# Design review of a minibinder against Bathyarchaeota arginine decarboxylase

The target was arginine decarboxylase from Candidatus Bathyarchaeota, and the binder was an 85-residue minibinder.

Target sequence: MFQPKMIHGLFLPKKFFVTHGAATSSVSVLNAFDAALVKAGIAQCNLVNVSSILPPDAELTESVPITPGTITFTVLARMDGAPGETIGAGIGWAWGRSASGEKYGFVAEAHGYKDRQAIERELKWKLKEMAEIRGMKLEKIEVMSEFMEVPKGRYGCVIVALVYVPWTGVEAGRELEERTPTLQKTFPSKLP

Starting binder: GLTEAERDARYEIKRAIRKALRELFQNDPYFSDYYENGRHPDVDYSPEQDAIIESIKRKLRALLAMLERIDADDRLARFFRRLRR

Backbone model:
């Protein structure tokens, strides 16, 4: 029986990017949302929301194209709006370090009927509290936000997403081979 | 459905709400719709700040009530339900 101090999962993300989109639609909020996702370059993904922790050593990269239908993990900030409304959404992230040297990061989400400045203040405040709760000190806080004053006659949507870069089948197979070397000779590289 | 006059009134009320919220955020940088009365629990507000903030919130509540009379299911009015009491 194993007695591990820490469990490392097969899907520990290594890279992420942060993207954004804003769009309106004369038809519906859902169309505005879809258009905002198109502008962000992730409308083709099957998005799965995850919680607020950046893995140790994860690398911020440029946005990458993702094959349609890929199950794609994200922290998504979204705000829908009707004509006349101010809407904002944002993502903030920062690395934290404890006195004992433990390091990983935090992701905050904010949205509401508020402008860009209000969103960014709320993100910074949330990240600071997350670190305080854990007794960690933050490095530089990074934010990305979207804002819109929704025009007459249209629905609006703003989004910001922190997106974990999907692993290829080759990468996933390589990780499995490293964890169970004897399977390397008898199975394809795909995961069960 | 709403009449054209009702839709126009709703739009103008929402523009007024937008202005009041901007004013609120300018006078209370810690305002959050997450908290029950919009106030961060660990912030000490001066009596002068309290008076200004409560004046803006009173205006905002009046506008939200007007919005609800036009459209009882309005998402913006529902979002700020805590401010209405």
């Amino acid at each position: 029986m194993f007695q591990p101090k820490m469990i490392h999962g097969l899907f520990l993300p290594k890279k992420f990017f942060v993207t954004h989109g804003a769009a309106t639609s004369s038809v519906s909020v859902l169309n505005a949302f879809d258009a905002a996702l198109v502008k962000a370059g992730i409308a083709q993904c099957n998005l799965v929301n995850v919680s607020s922790i950046l893995p140790p050593d994860a690398e911020l990269t440029e946005s990458v194209p993702i094959t349609p239908g890929t199950i794609t993990f994200t922290v998504l900030a979204r705000m829908d709006g009707a004509p006349g409304e101010t809407i904002g959404a944002g993502i903030g992230w920062a690395w934290g370090r404890s006195a004992s040297g433990e390091k990983y990061g935090f992701v905050a989400e904010a949205h509401g009927y508020k402008d860009r400045q209000a969103i960014e203040r709320e993100l910074k405040w949330k990240l600071k509290e997350m670190a305080e709760i854990r007794g960690m000190k933050l490095e530089k806080i990074e934010v990305m936000s979207e804002f819109m004053e929704v025009p007459k006659g249209r629905y609006g949507c703003v989004i910001v997403a922190l997106v974990y870069v999907p692993w290829t089948g080759v990468e996933a197979g390589r990780e499995l081979e490293e964890r169970t070397p004897t399977l390397q000779k008898t199975f394809p590289s795909k995961l069960p | 459905g709403l009449t054209e006059a009702e839709r126009d009134a709703r739009y103008e009320i929402k523009r007024a709400i937008r202005k009041a919220l901007r004013e609120l955020f300018q006078n209370d940088p810690y305002f959050s719709d997450y908290y029950e009365n919009g106030r961060h629990p660990d912030v000490d507000y001066s009596p002068e700040q309290d008076a200004i903030i409560e004046s803006i919130k009173r205006k905002l509540r009046a506008l939200l009530a007007m919005l609800e009379r036009i459209d009882a299911d309005d998402r913006l009015a529902r979002f700020f339900r805590r401010l209405r009491r």

The site on the target spanned a strand-and-loop patch (Pro83 to Thr86, Glu149 to Lys152), a loop from Tyr113 to Asp115, and a helix bearing Ala118, Arg121, Glu122 and Trp125. The binder's first helix ran from that patch to Ala118, the following loop met Arg121 and Trp125, and its third helix covered Tyr113.

All structures and effects on binding described here came from computational prediction, not laboratory measurement. Each variant was made from the running best, initially the starting binder, and compared with it.

Variant 1. The complex between the target and the binder bearing S32D+L76S was predicted to be far looser than with the running best. Binder Ser32 had rested on target Trp125, and binder Leu76 on target Glu85 and Tyr113. The variant could not be placed reliably. A charge beside the indole or the loss of leucine's nonpolar surface could have been responsible.

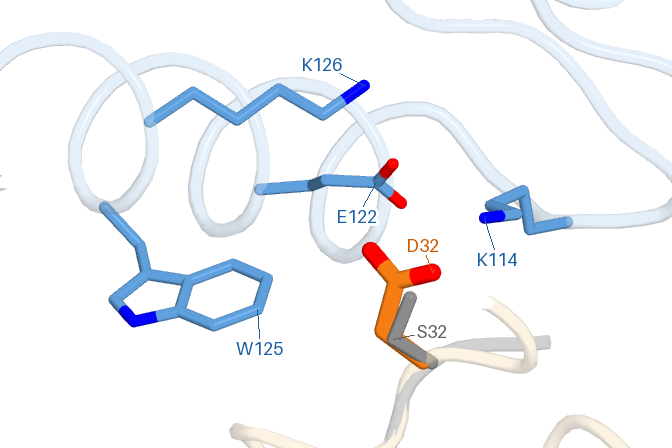
S32D overlaid on the earlier pose, with the old side chain gray, the new one orange, and target Lys114, Glu122, Trp125 and Lys126 blue. Each close-up shows one of several predicted models, with close polar atoms joined by dashes; the text follows the consensus of the predictions, so the two can differ.

Variant 2. When K14F was put into the binder, predicted affinity fell sharply. Binder Lys14 had lain against target Gly84 and Glu85, forming a salt bridge with the latter. No dependable binding arrangement emerged with phenylalanine, plausibly because a rigid, uncharged ring cannot pair with the carboxylate.

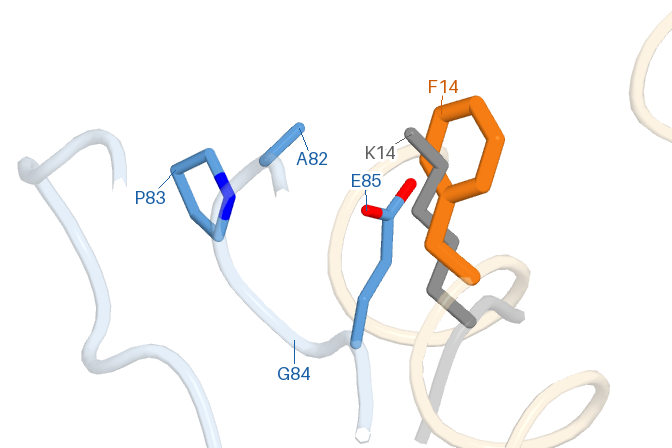
K14F overlaid on the earlier pose, near target Pro83, Gly84 and Glu85.

Variant 3. For the Y35T+R75Y+F79V variant, the interface was predicted to bind much worse. Binder Tyr35 had contacted target Trp125 and binder Phe79 target Tyr113, while binder Arg75 had only grazed target Val29, Asp80 and Tyr113. The new placement was uncertain. Trading two rings for short, branched side chains may have stripped away packing, though the arginine could also have mattered.

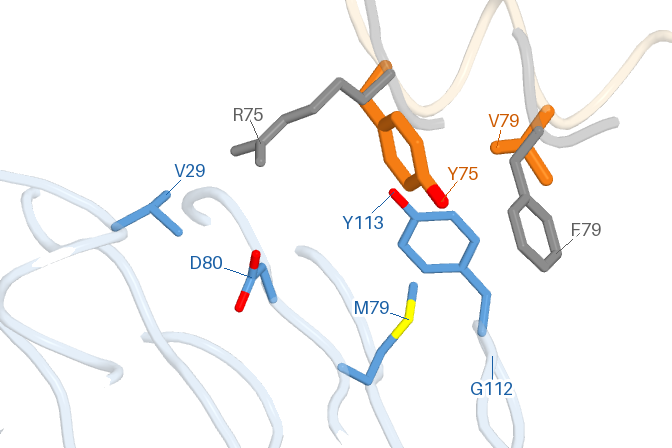
R75Y+F79V with target Val29, Asp80 and Tyr113.

Variant 4. With S32E+Y35I+H40I, the binder was expected to grip the target far worse. All three original residues had leaned on target Trp125, and their replacements yielded no trustworthy complex. A carboxylate and two branched side chains perhaps fitted the flat indole less well than a serine and two rings.

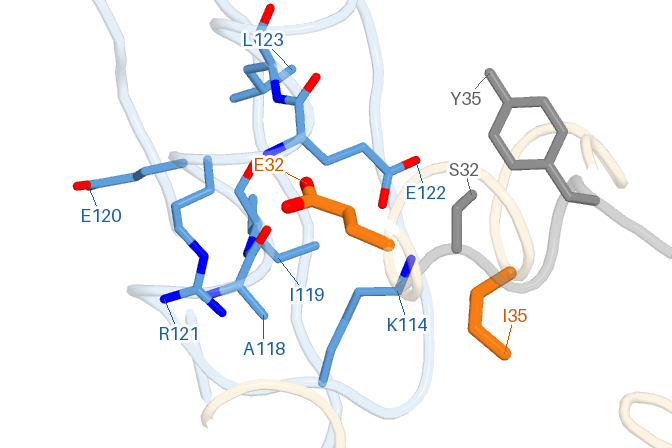
S32E+Y35I overlaid on the earlier pose, near target Lys114, Ala118, Arg121 and Glu122.

Variant 5. P29E+S32R against the running best, in predicted binding: a large advantage to the running best. Binder Pro29 had made a backbone hydrogen bond to target Arg121, and binder Ser32 had touched target Trp125. The variant's position was unresolved. Losing proline's rigidity may have unsettled the loop, or arginine may have been too bulky for serine's place.

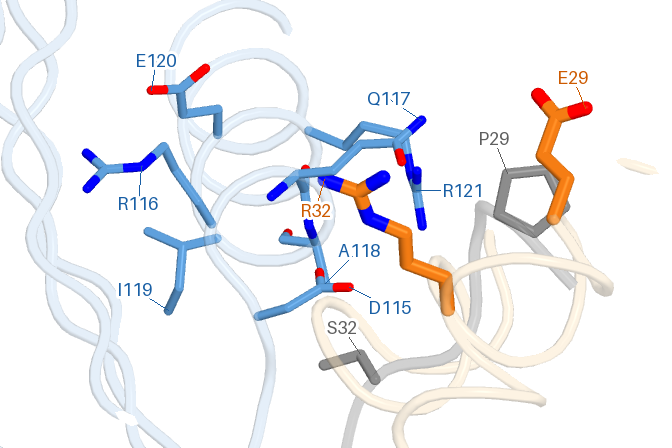
P29E+S32R overlaid on the earlier pose, near target Gln117, Ala118 and Arg121.

Variant 6. The complex with the binder bearing L21Y was modelled as far looser than with the running best. Binder Leu21 had only brushed target Tyr113, and the variant had no reliable placement, so the contacts did not explain the drop. There may have been too little room for a larger, polar ring.

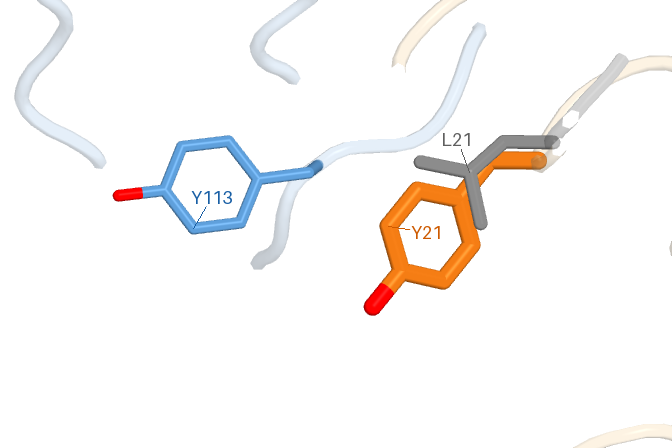
L21Y overlaid on the earlier pose, beside target Tyr113.

Variant 7. When R18G+R22N went into the binder, predicted affinity rose, making this the running best. Binder Arg18 had lain across target Thr86 and Glu149, whereas glycine only skimmed Thr86. Binder position 22 exchanged a salt bridge with target Glu149 for contact with Asp115. Elsewhere, binder Arg15 gained a backbone-to-backbone hydrogen bond with target Gly84, and binder Tyr35 came off target Trp125. Removing a long side chain may have let the first helix settle closer.

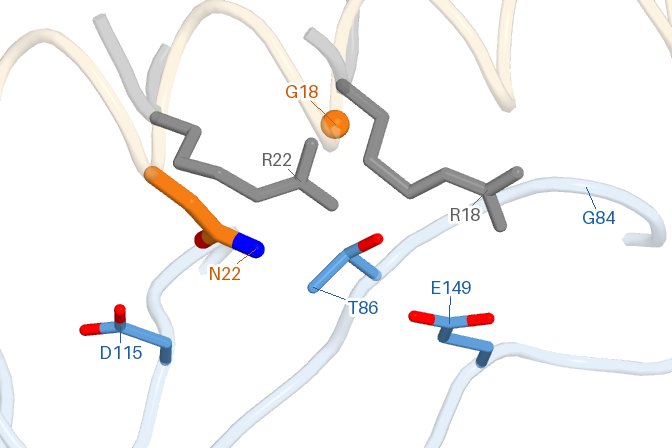
R18G+R22N with target Gly84, Thr86, Asp115 and Glu149.

Variant 8. For the N22R+F79Y+F80L variant, computed binding was much worse. Binder Asn22 had touched target Asp115, and both phenylalanines had pressed against target Tyr113. Disturbing that aromatic cluster was one possible cause, but the new contacts were uncertain and this comparison did not separate the swaps.

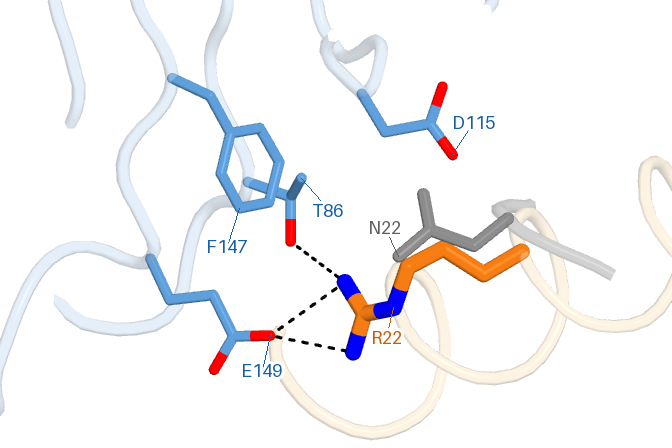
N22R with target Thr86, Asp115, Phe147 and Glu149.

Variant 9. With Y11A+Y30F, the binder's predicted grip was far weaker. Binder Tyr11 had covered target Pro83, Gly84 and Lys152, while binder Tyr30 had scarcely reached target Arg121 and Trp125. No clear binding geometry remained. Removing the Tyr11 ring seemed the likelier cause, since the other swap removed only a hydroxyl.

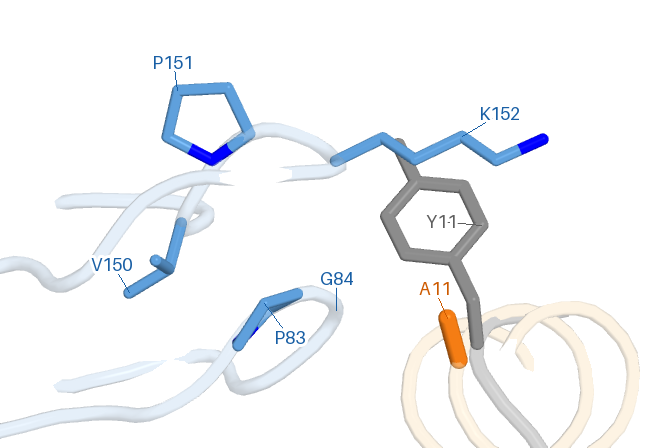
Y11A overlaid on the earlier pose, near target Pro83, Gly84 and Lys152.

Variant 10. Y30V+F31Y+L76N against the running best, in modelled binding: the running best by a wide margin. Binder residues 30 and 31 had both grazed target Arg121 and Trp125. Now binder Val30 sat on Trp125 and binder Pro29 on Arg121, but Tyr31 kept no steady contact. Binder Asn76 lost leucine's packing against target Glu85 and Tyr113, which may have outweighed the gains in the loop.

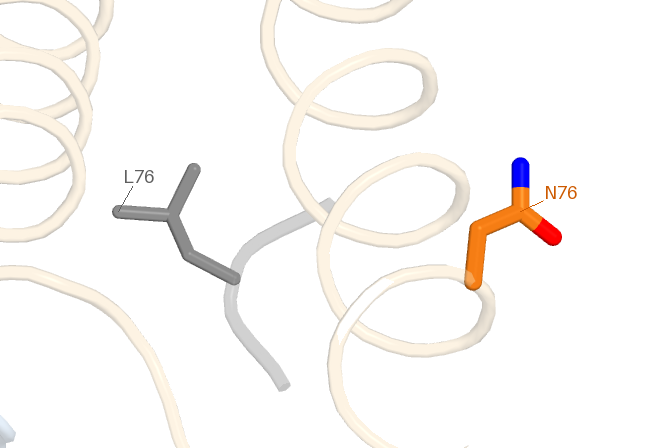
L76N with the old binder overlaid on the new pose and no target residue near enough to draw.

Variant 11. The complex with the binder bearing F80Y was predicted to be far looser than with the running best. Binder Phe80 had nestled against target Tyr113, and one added hydroxyl left the binder without a dependable position. The hydroxyl may have been crowded, or buried without a hydrogen-bond partner.

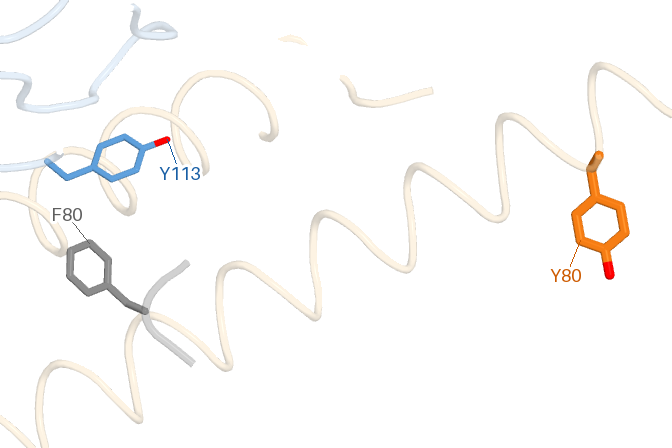
F80Y overlaid on the earlier pose, beside target Tyr113.

Variant 12. When R75A+F79Y was introduced, predicted affinity held, and neither swap was kept. In the running best, binder Arg75 formed a salt bridge with target Glu85 and hydrogen bonds to target Tyr113 and the Asp80 backbone. Alanine merely brushed Tyr113, while binder Tyr79 packed there as phenylalanine had. The contacts did not explain why losing those polar bonds cost so little.

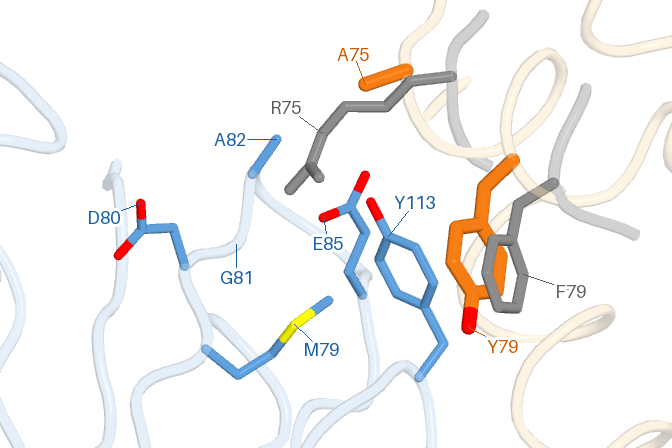
R75A+F79Y with target Asp80, Glu85 and Tyr113.

Variant 13. For the Y11Q+P29K variant, the interface was expected to bind far worse. The swaps removed the binder ring lying on target Pro83, Gly84 and Lys152, and the proline whose backbone bonded to target Arg121. No reliable complex resulted. Flexible polar side chains probably replaced neither the flat surface nor the rigidity, though neither position was tested alone.

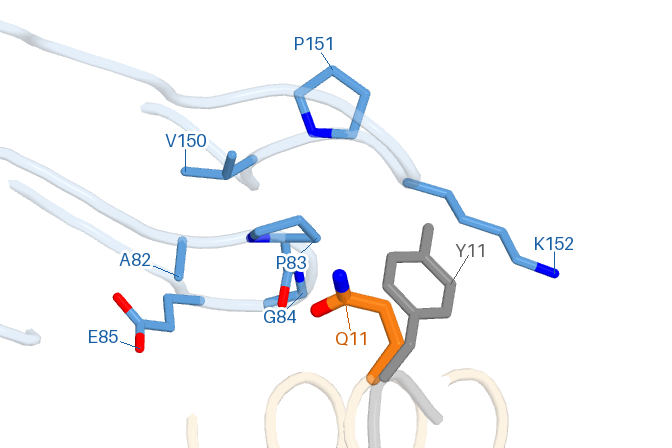
Y11Q overlaid on the earlier pose, near target Pro83, Gly84 and Lys152.

Variant 14. With N22R, the binder was predicted to grip the target better, and it became the running best. Where binder Asn22 had simply touched target Asp115, arginine restored the salt bridge to target Glu149, a long cation apparently suiting this acidic spot. The binder now differed from the start only by R18G, so the gain in variant 7 could be traced to the glycine.

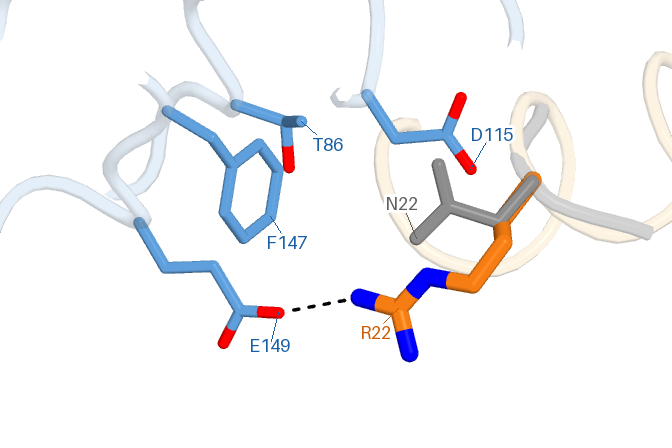
N22R with target Thr86, Asp115, Phe147 and Glu149.

Variant 15. M66R+F79Y against the running best, in predicted binding: a tie, so the running best stayed. Binder position 66, on the second helix, had no lasting contact with the target as either residue. Binder Tyr79 preserved the ring contact with target Tyr113.

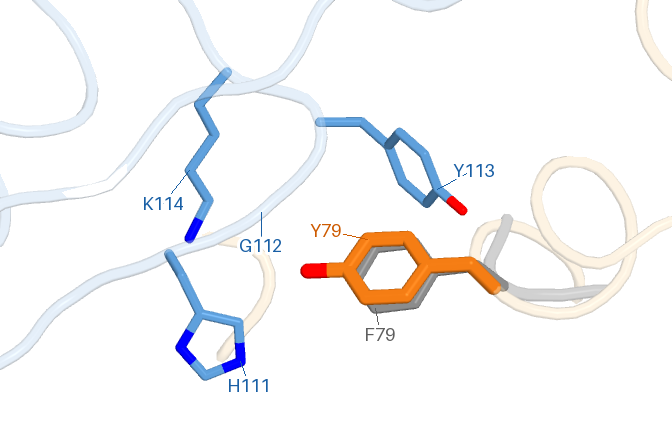
F79Y with target His111, Gly112, Tyr113 and Lys114.

Variant 16. The complex with the binder bearing F79Y alone was computed to be far looser than with the running best. Binder Phe79 had rested on target Tyr113, but this variant could not be positioned with confidence. Tyrosine had packed there in variants 12 and 15, so a simple clash was unlikely. Its effect seemed to depend on accompanying swaps, for reasons the contacts did not reveal.

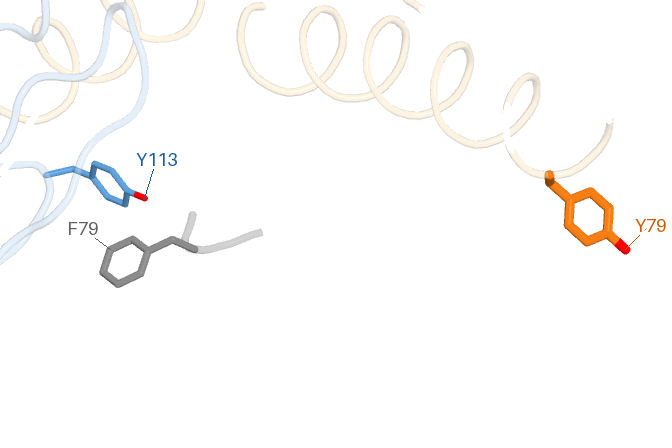
F79Y overlaid on the earlier pose, beside target Tyr113.

Variant 17. When F79Y+F80L+R84L was put into the binder, predicted affinity rose, and all three swaps were carried forward. Binder Tyr79 stayed on target Tyr113, binder Leu80 lost that contact, and binder Leu76 no longer met target Glu85. Binder position 84 made no steady contact before or after, so the contacts did not account for the gain. Yet only R84L separated this sequence from variant 8, suggesting an indirect effect, perhaps on the third helix's stability or charge.

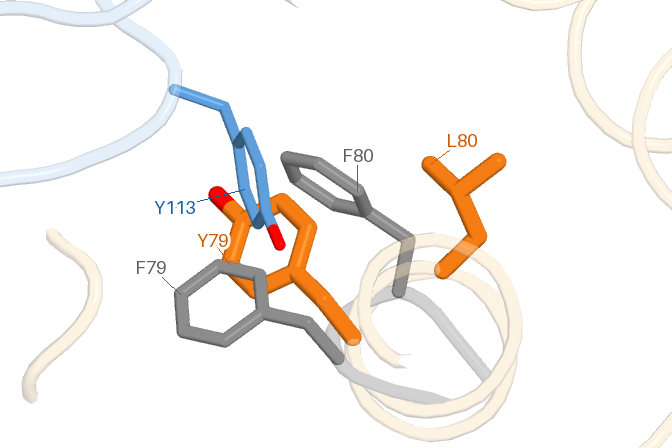
F79Y+F80L with target Tyr113.

Variant 18. For the F25R+Q26R variant, the interface was predicted to bind about the same, and the swaps were not kept. Binder Phe25 had packed against target Lys114 and Ala118, its backbone bonded to target Arg121. Arginine kept the Lys114 contact and hydrogen-bonded to the target's Tyr113 backbone, while binder position 26 lost a faint touch on target Gln117. Binder Asp28 lost its backbone bond to Arg121, but binder Asp33 escaped the like charge of target Glu122. These gains and losses may have cancelled.

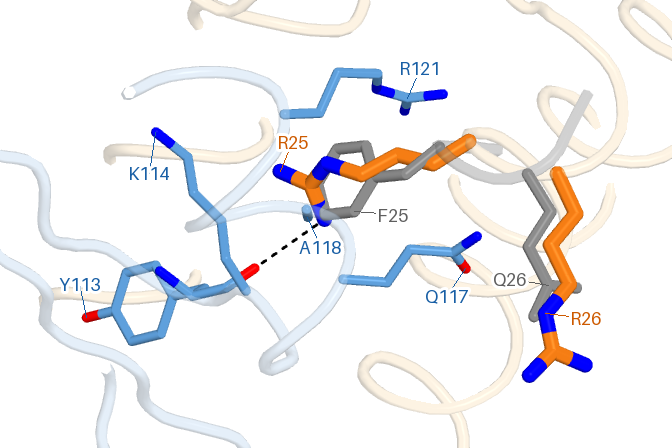
F25R+Q26R with target Tyr113, Lys114, Gln117, Ala118 and Arg121.

The best design overall was variant 17, carrying R18G+F79Y+F80L+R84L relative to the start. It was predicted to bind far better than the starting binder, with a confidently modelled interface.

Final binder: GLTEAERDARYEIKRAIGKALRELFQNDPYFSDYYENGRHPDVDYSPEQDAIIESIKRKLRALLAMLERIDADDRLARYLRRLLR

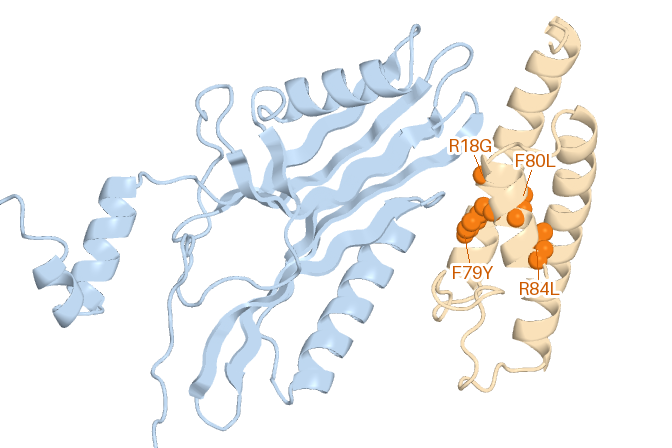
The whole final complex, with the target pale blue, the binder pale orange and the side chains that differ from the start as orange spheres.

Along the binder's first helix, the predictions favored complementary charges: Lys14 facing target Glu85, and Arg22 facing target Asp115 and Glu149. Binder Asp8 also paired with target Lys152, but was never varied. They preferred glycine to arginine at binder position 18, opposite target Thr86. Combined swaps suggested keeping a ring at binder position 11, over target Pro83, Gly84 and Lys152, while position 25 accepted either phenylalanine or, alongside Q26R, arginine.

In the binder's loop, the favored design offered backbone hydrogen bonds from Asp28 and Pro29 to target Arg121, with small Ser32 and aromatic Tyr35 against target Trp125. On the third helix, the predictions favored leucine at 76 and a ring at 79 against target Tyr113. The binder's Tyr79 and Leu80 helped only as a set with Leu84, and Arg75 was dispensable alongside F79Y despite its polar bonds.

The clearest swaps to avoid were K14F, L21Y, F80Y and unaccompanied F79Y, each of which sharply weakened predicted binding by itself. The predictions also disfavored charges at binder positions 29 and 32 and small polar residues at 76, although those were seen only in combination with other swaps.